User: The target is the transcriptional regulator SarZ from Desulfovibrionaceae: MSYANKMVIELLRLGAYLQREGARVTREFGLAQQQFVVLVAVKEQGPVSQKAILSDLLYEKSNVSKSIARLSALGLIQTSRSVDDSRVVLCEVTEEGRDVVERCMVKMKALNEKWLQHIPEYELRQVVKVLGAIRPME
The starting minibinder is: NIEEEEDRLYLGIAELFSAIRQTDDPKVRSRLYERALRVIVAAIEETEEDEENPEKSEEDIEFLKEYKKDVLQQFAETGDPEAFEEALKEFQ

The two are predicted to dock like this:
Amino acid sequence: MSYANKMVIELLRLGAYLQREGARVTREFGLAQQQFVVLVAVKEQGPVSQKAILSDLLYEKSNVSKSIARLSALGLIQTSRSVDDSRVVLCEVTEEGRDVVERCMVKMKALNEKWLQHIPEYELRQVVKVLGAIRPME
Amino acid sequence: NIEEEEDRLYLGIAELFSAIRQTDDPKVRSRLYERALRVIVAAIEETEEDEENPEKSEEDIEFLKEYKKDVLQQFAETGDPEAFEEALKEFQ
């Protein structure tokens, strides 16, 4: 088996692990992983429209508006109509939503550092460099 | 189109929850919960009648039913008790 094929198999295996662990962490905060990703986007960009969130979430296949509705119900974001165009709904993070993002991110970063603590820094830098050079085929 | 209709549905519900968050009156909050529930139930019924994509319809119905359950729970916790008892007769 070629190293290209071995690499693809490892990426599939680790991707499945990261999806499970990411979802486990966000569930401690009552969120599906995609809901958390949308919440982070609203915190970073707000006030922000659903269309702008979609544009930022490359390769997103899920329904961002469903996530917005759930986050609003949880009190983690709030919505208003744009002053410039009342057909546009803008999202902003609430104080509670900001706190959730901060606490969840601290936990995710700590888990990543612990999980990878046995890998030398120069190897991590090389892996990031290699993965960053890979482009999806059209 | 279907995607535009879904966006209007969910963004409309999000606005109702923002309004619920900003009101102190349990009776006003209850009317907003009832509006959200009517929108959700109508969407379930329309999706059940749509046979173009059965797998998507099943997923959408499952999401909407869970959302209805969550809205009813919040209604019970923060709404007017009499309005909630009447809503159970209509929506459950």
Where do they meet?

Model: The binder's first and third helices lie against the target's helical stretch from S65 to L74, with the first also reaching target Q50 and strand residues T79 and R81. All structures and binding verdicts here come from computation rather than experiment. Each round mutates the baseline, the best binder so far, and is compared with it.

User: What does F17->V do?

Model: The predicted effect is strongly negative. F17, on the binder's first helix, rests against target S72 and A73, and with valine no reliable complex emerges. A short, branched side chain probably covers these small residues poorly.

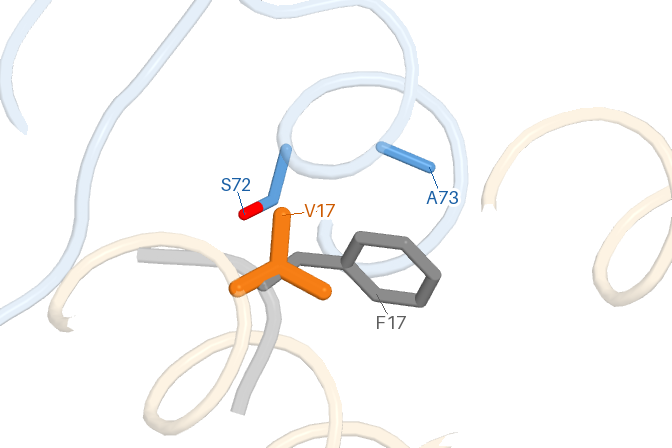
F17->V beside target S72 and A73, with the old side chain gray, the new one orange and target residues blue. Dashes in these pictures mark polar contacts in a single prediction; the description keeps to bonds found in a majority of the models.

User: And E6->R, Y10->A and Q74->D together?

Model: They rank far worse. In the baseline, binder E6 hydrogen-bonds to target N63, Y10 covers target S65, K66 and A69, and Q74 hydrogen-bonds to the target's A73 backbone. The variant's placement is uncertain. Losing the broad tyrosine ring could matter, but no mutation is isolated.

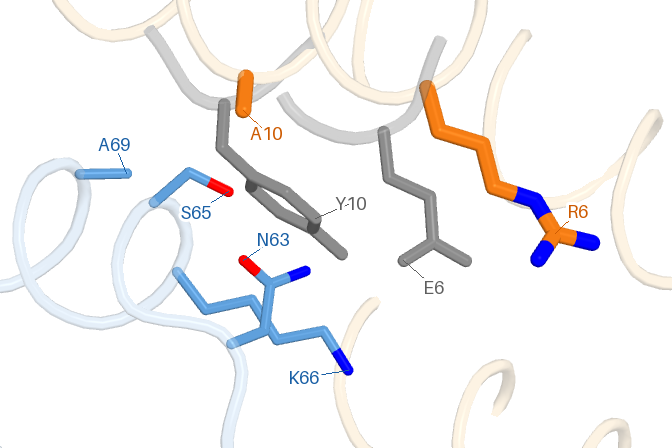
Y10->A and E6->R, overlaid on the earlier pose, near target N63, S65, K66 and A69.

User: How about E15->H, F17->Y and R21->S?

Model: The modelled interface deteriorates sharply, leaving no dependable pose. These first-helix mutations remove the charge that pairs with target R81, add a hydroxyl to the ring over target S72 and A73, and shorten the side chain reaching target G75 and T94. Any could contribute.

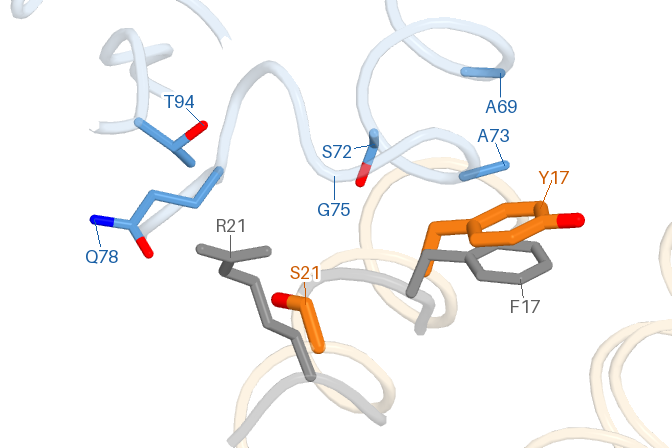
F17->Y and R21->S, overlaid on the earlier pose, near target S72, A73, G75 and T94.

User: What about E6->S alone?

Model: The ranking is essentially unchanged, so the baseline stays. Serine gives up the hydrogen bond to target N63 and only grazes target S65, while binder R21 shifts its packing from target T94 to G75. The N63 bond appears dispensable.

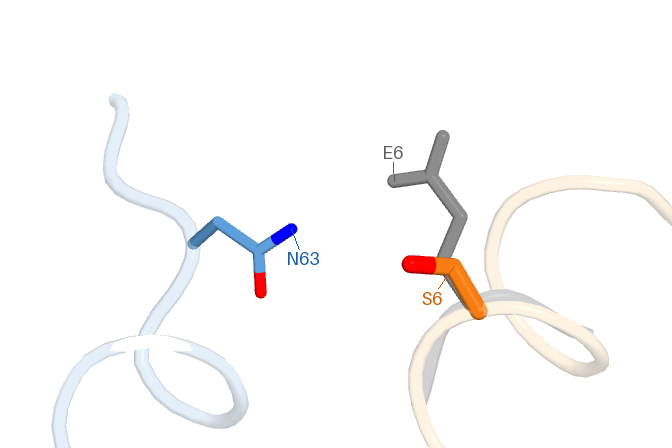
E6->S near target N63.

User: What happens with F63->W?

Model: It is computed to be unfavorable. F63, on the binder's third helix, lies against target K66, whose long hydrocarbon stem suits a ring. Tryptophan gives no trustworthy pose, perhaps because it is too bulky there.

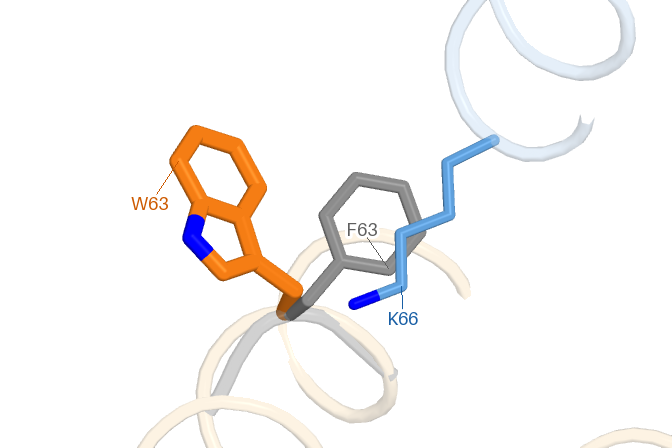
F63->W, overlaid on the earlier pose, beside target K66.

User: And S18->T?

Model: This is predicted to boost binding, and it joins the baseline. Like serine, threonine hydrogen-bonds to both the backbone and side chain of target T79, so the contacts don't explain the gain. Its extra methyl group may help hold the hydroxyl in position.

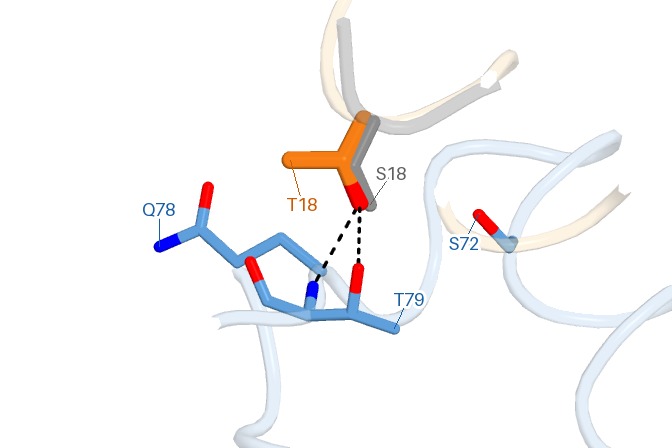
S18->T beside target S72, Q78 and T79.

User: What does E66->Y do to this baseline?

Model: It ranks much worse. E66, on the binder's third helix, has no lasting target contact, yet tyrosine leaves the docking uncertain. The contacts offer no explanation, though losing negative charge near a basic target surface might matter.

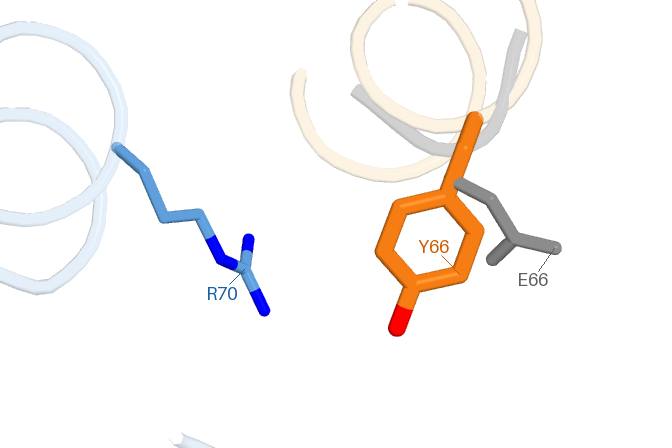
E66->Y near target R70.

User: How does F17->L fare?

Model: The predicted effect is heavily negative. Leucine touches target A73 but loses S72. Binder A14 also leaves target I68, and R21 loses target T94 and a salt bridge it makes to target E96 in this baseline. New packing of binder E15 on target R81 and T18 on target Q78 doesn't compensate. Hydrophobicity alone seems insufficient here.

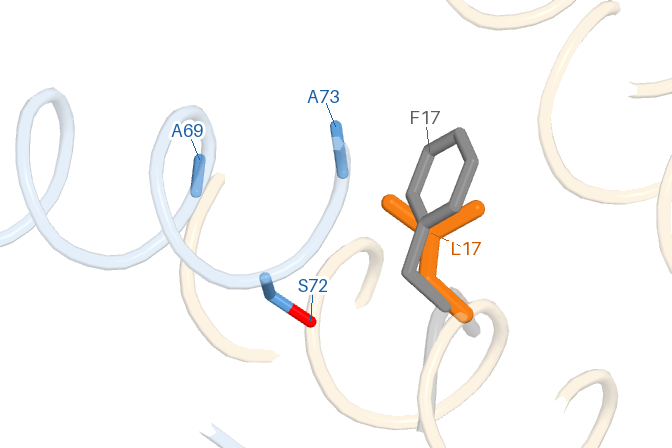
F17->L beside target A69, S72 and A73.

User: And D7->S, F17->A and Y33->F?

Model: The set ranks worse. Binder S7 keeps the hydrogen bond to target Q50, loses target S65 and touches target K61. A17 still meets target S72 and A73, and T18 gains a hydrogen bond to target S72 and packing on target Q78. Position 33, on the binder's second helix, makes no stable contact either way. The missing ring is a plausible cost, though not isolated.

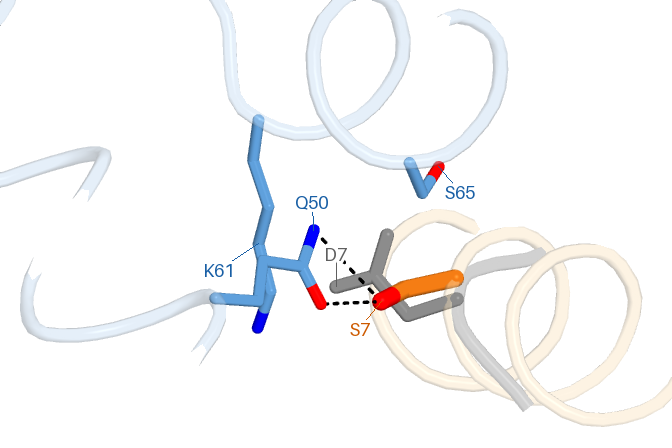
D7->S near target Q50, K61 and S65.

User: What about D7->H, L11->T and F63->D?

Model: They are predicted to diminish binding greatly, and no convincing pose remains. Binder D7 hydrogen-bonds to target Q50 and S65 in the baseline, while L11 and F63 rest on target I68 and K66. Making both hydrophobic residues polar may be costly, as may the bulkier histidine.

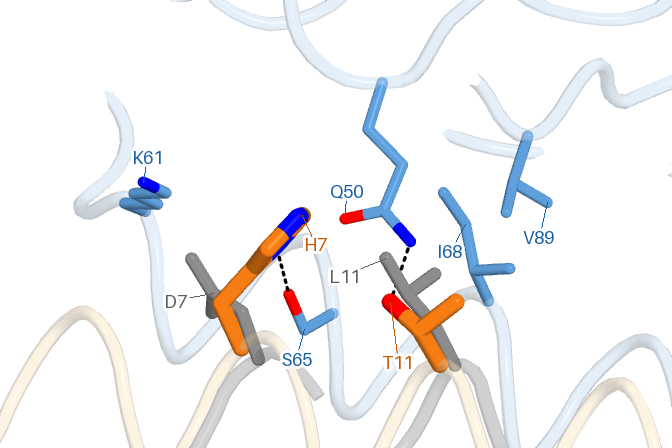
D7->H and L11->T near target Q50, S65, I68 and V89.

User: And R21->Y, D70->Y and Q74->L?

Model: Together they are computed to be highly unfavorable. They remove the binder groups that form salt bridges with target E96 and R70 and hydrogen-bond to the target's A73 backbone. Without a reliable complex, the causes can't be separated.

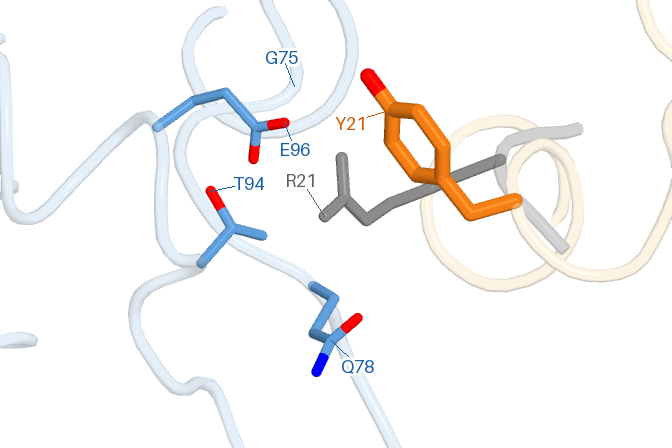
R21->Y, overlaid on the earlier pose, near target T94 and E96.

User: What do E6->Q, L11->V and R21->K give?

Model: The modelled interface deteriorates substantially. Binder Q6 has no persistent contact, V11 touches target V89 instead of I68, and K21 keeps the salt bridge to target E96 but loses target T94. Binder D7 also loses its bond to target Q50. Similar chemistry may not make up for shorter reach at positions 11 and 21.

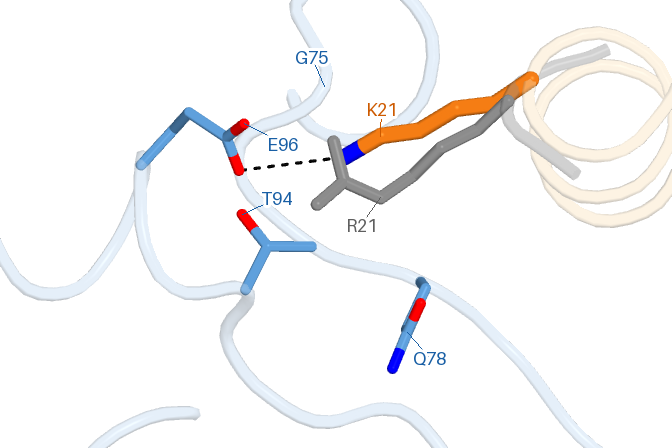
R21->K near target T94 and E96.

User: How about E3->W?

Model: Its predicted effect is negative. E3, in a loop at the binder's start, has no regular partner, whereas tryptophan leans on target K61. An added contact need not help, and losing an acid near that lysine may outweigh it.

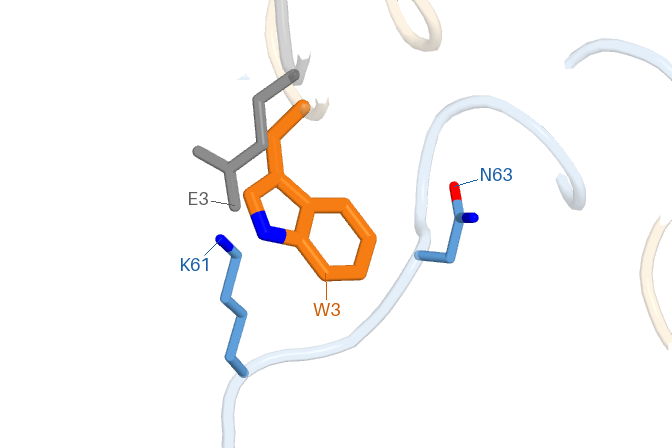
E3->W near target K61 and N63.

User: And E3->S, E15->Y and Y67->T?

Model: These rank far worse, with no well-defined pose. Y67, on the binder's third helix, covers target A69 and A73 and hydrogen-bonds to the A69 backbone, which threonine is probably too short to reproduce. The charge pairing with target R81 goes too, so the cause is ambiguous.

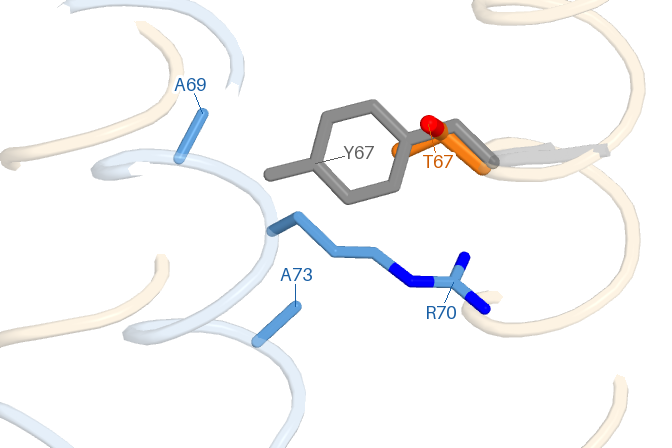
Y67->T, overlaid on the earlier pose, near target A69, R70 and A73.

User: What about E3->S, R21->F and Q74->R?

Model: A large drop in binding is predicted, and the placement is unreliable. Phenylalanine cannot replace binder R21's salt bridge to target E96. Arginine, replacing the glutamine bonded to the target's A73 backbone, adds positive charge to an already basic site. Neither is tested alone.

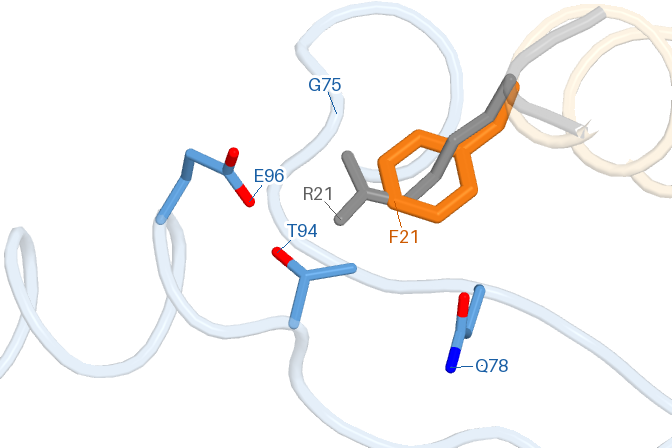
R21->F, overlaid on the earlier pose, near target T94 and E96.

User: What does D70->W do?

Model: It is computed to be very unfavorable. Binder D70, on the third helix, forms a salt bridge with target R70. Tryptophan yields no credible pose, which could reflect either the lost charge or its bulk.

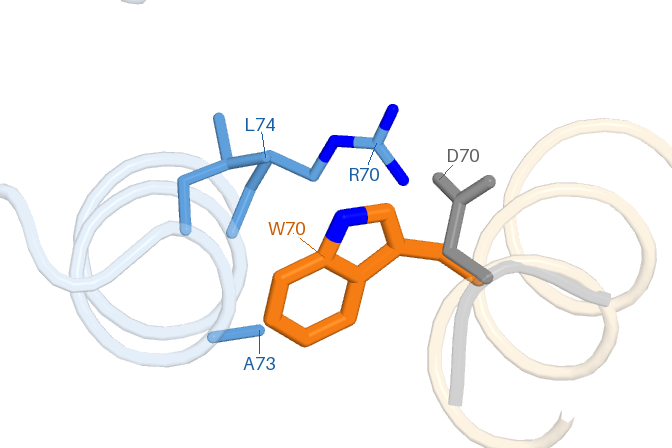
D70->W, overlaid on the earlier pose, near target R70, A73 and L74.

User: And F17->H, E66->Y and Q74->F?

Model: The combination ranks much worse and has no settled pose. It puts a more polar ring over target S72 and A73 and removes the hydrogen bond to the target's A73 backbone. E66->Y is very unfavorable by itself, so this says little about the other two.

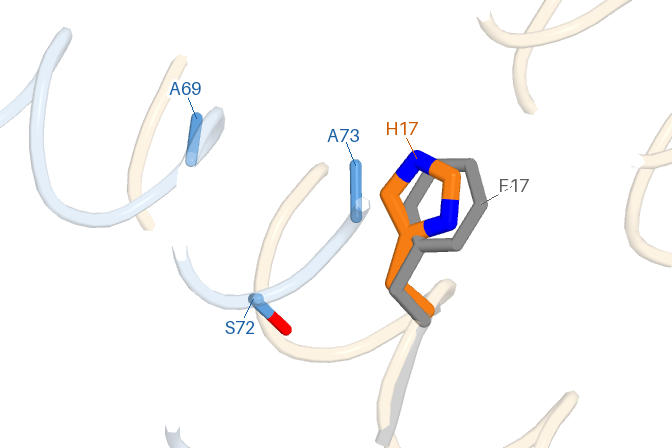
F17->H beside target A69, S72 and A73.

User: How do E3->D, D7->S and D70->L fare?

Model: The modelled interface improves greatly, and all three enter the baseline. Binder L70 trades the salt bridge for packing against target R70, A73 and L74. S7 keeps the bond to target Q50 but loses target S65, and position 3 still has no steady partner. Binder A14's contact with target I68 and Q74's bond to target A73 also disappear.

Leucine plausibly fits a hydrophobic patch that tryptophan overfills, although the three mutations share the credit. The salt bridge, at least, is not required in this combination.

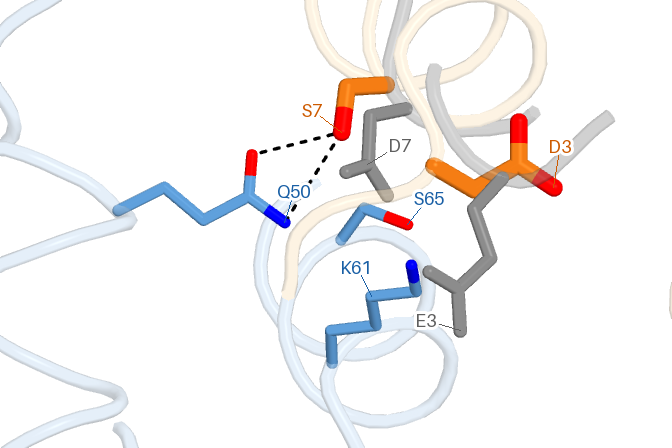
D7->S and E3->D near target Q50, K61 and S65.

User: Which design is best overall?

Model: The one carrying E3->D, D7->S, S18->T and D70->L ranks far better than the start and has a confidently predicted interface: NIDEEESRLYLGIAELFTAIRQTDDPKVRSRLYERALRVIVAAIEETEEDEENPEKSEEDIEFLKEYKKLVLQQFAETGDPEAFEEALKEFQ

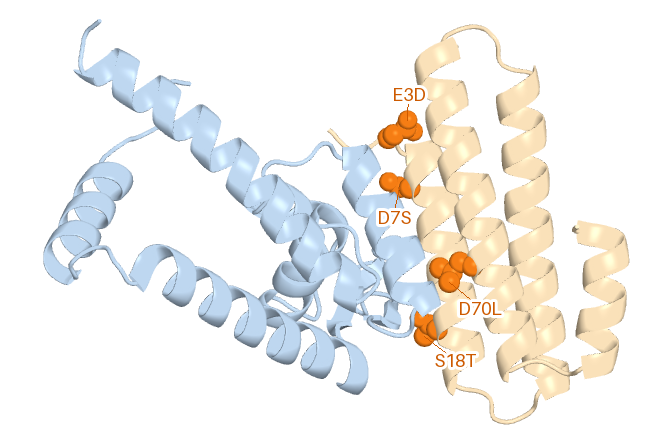
The final complex, with the target pale blue, the binder pale orange and the side chains that differ from the start as orange spheres.

User: So what does this target want from a binder?

Model: The predictions favor aromatic and aliphatic side chains along the target's S65 to L74 helix. On the binder, that means Y10 over target S65, K66 and A69, L11 on I68 and V89, F17 over S72 and A73, F63 on K66, Y67 over A69 and A73, and L70 on R70, A73 and L74. Binder I2 adds packing on target K51 and L54.

Polar contacts surround this core. The best model has hydrogen bonds from binder S7 to target Q50, A14's backbone to target S72, and T18 to target T79, where threonine outranks serine. Binder E15 and D60 pair with target R81 and K66, and R21 reaches target T94. Many of these positions are tested only in combinations or not at all, so their individual worth is uncertain.

The predictions argue against valine or leucine at binder position 17, tryptophan at 3, 63 or 70, and tyrosine at 66, while position 6 tolerates serine. A close fit appears to matter more than added bulk.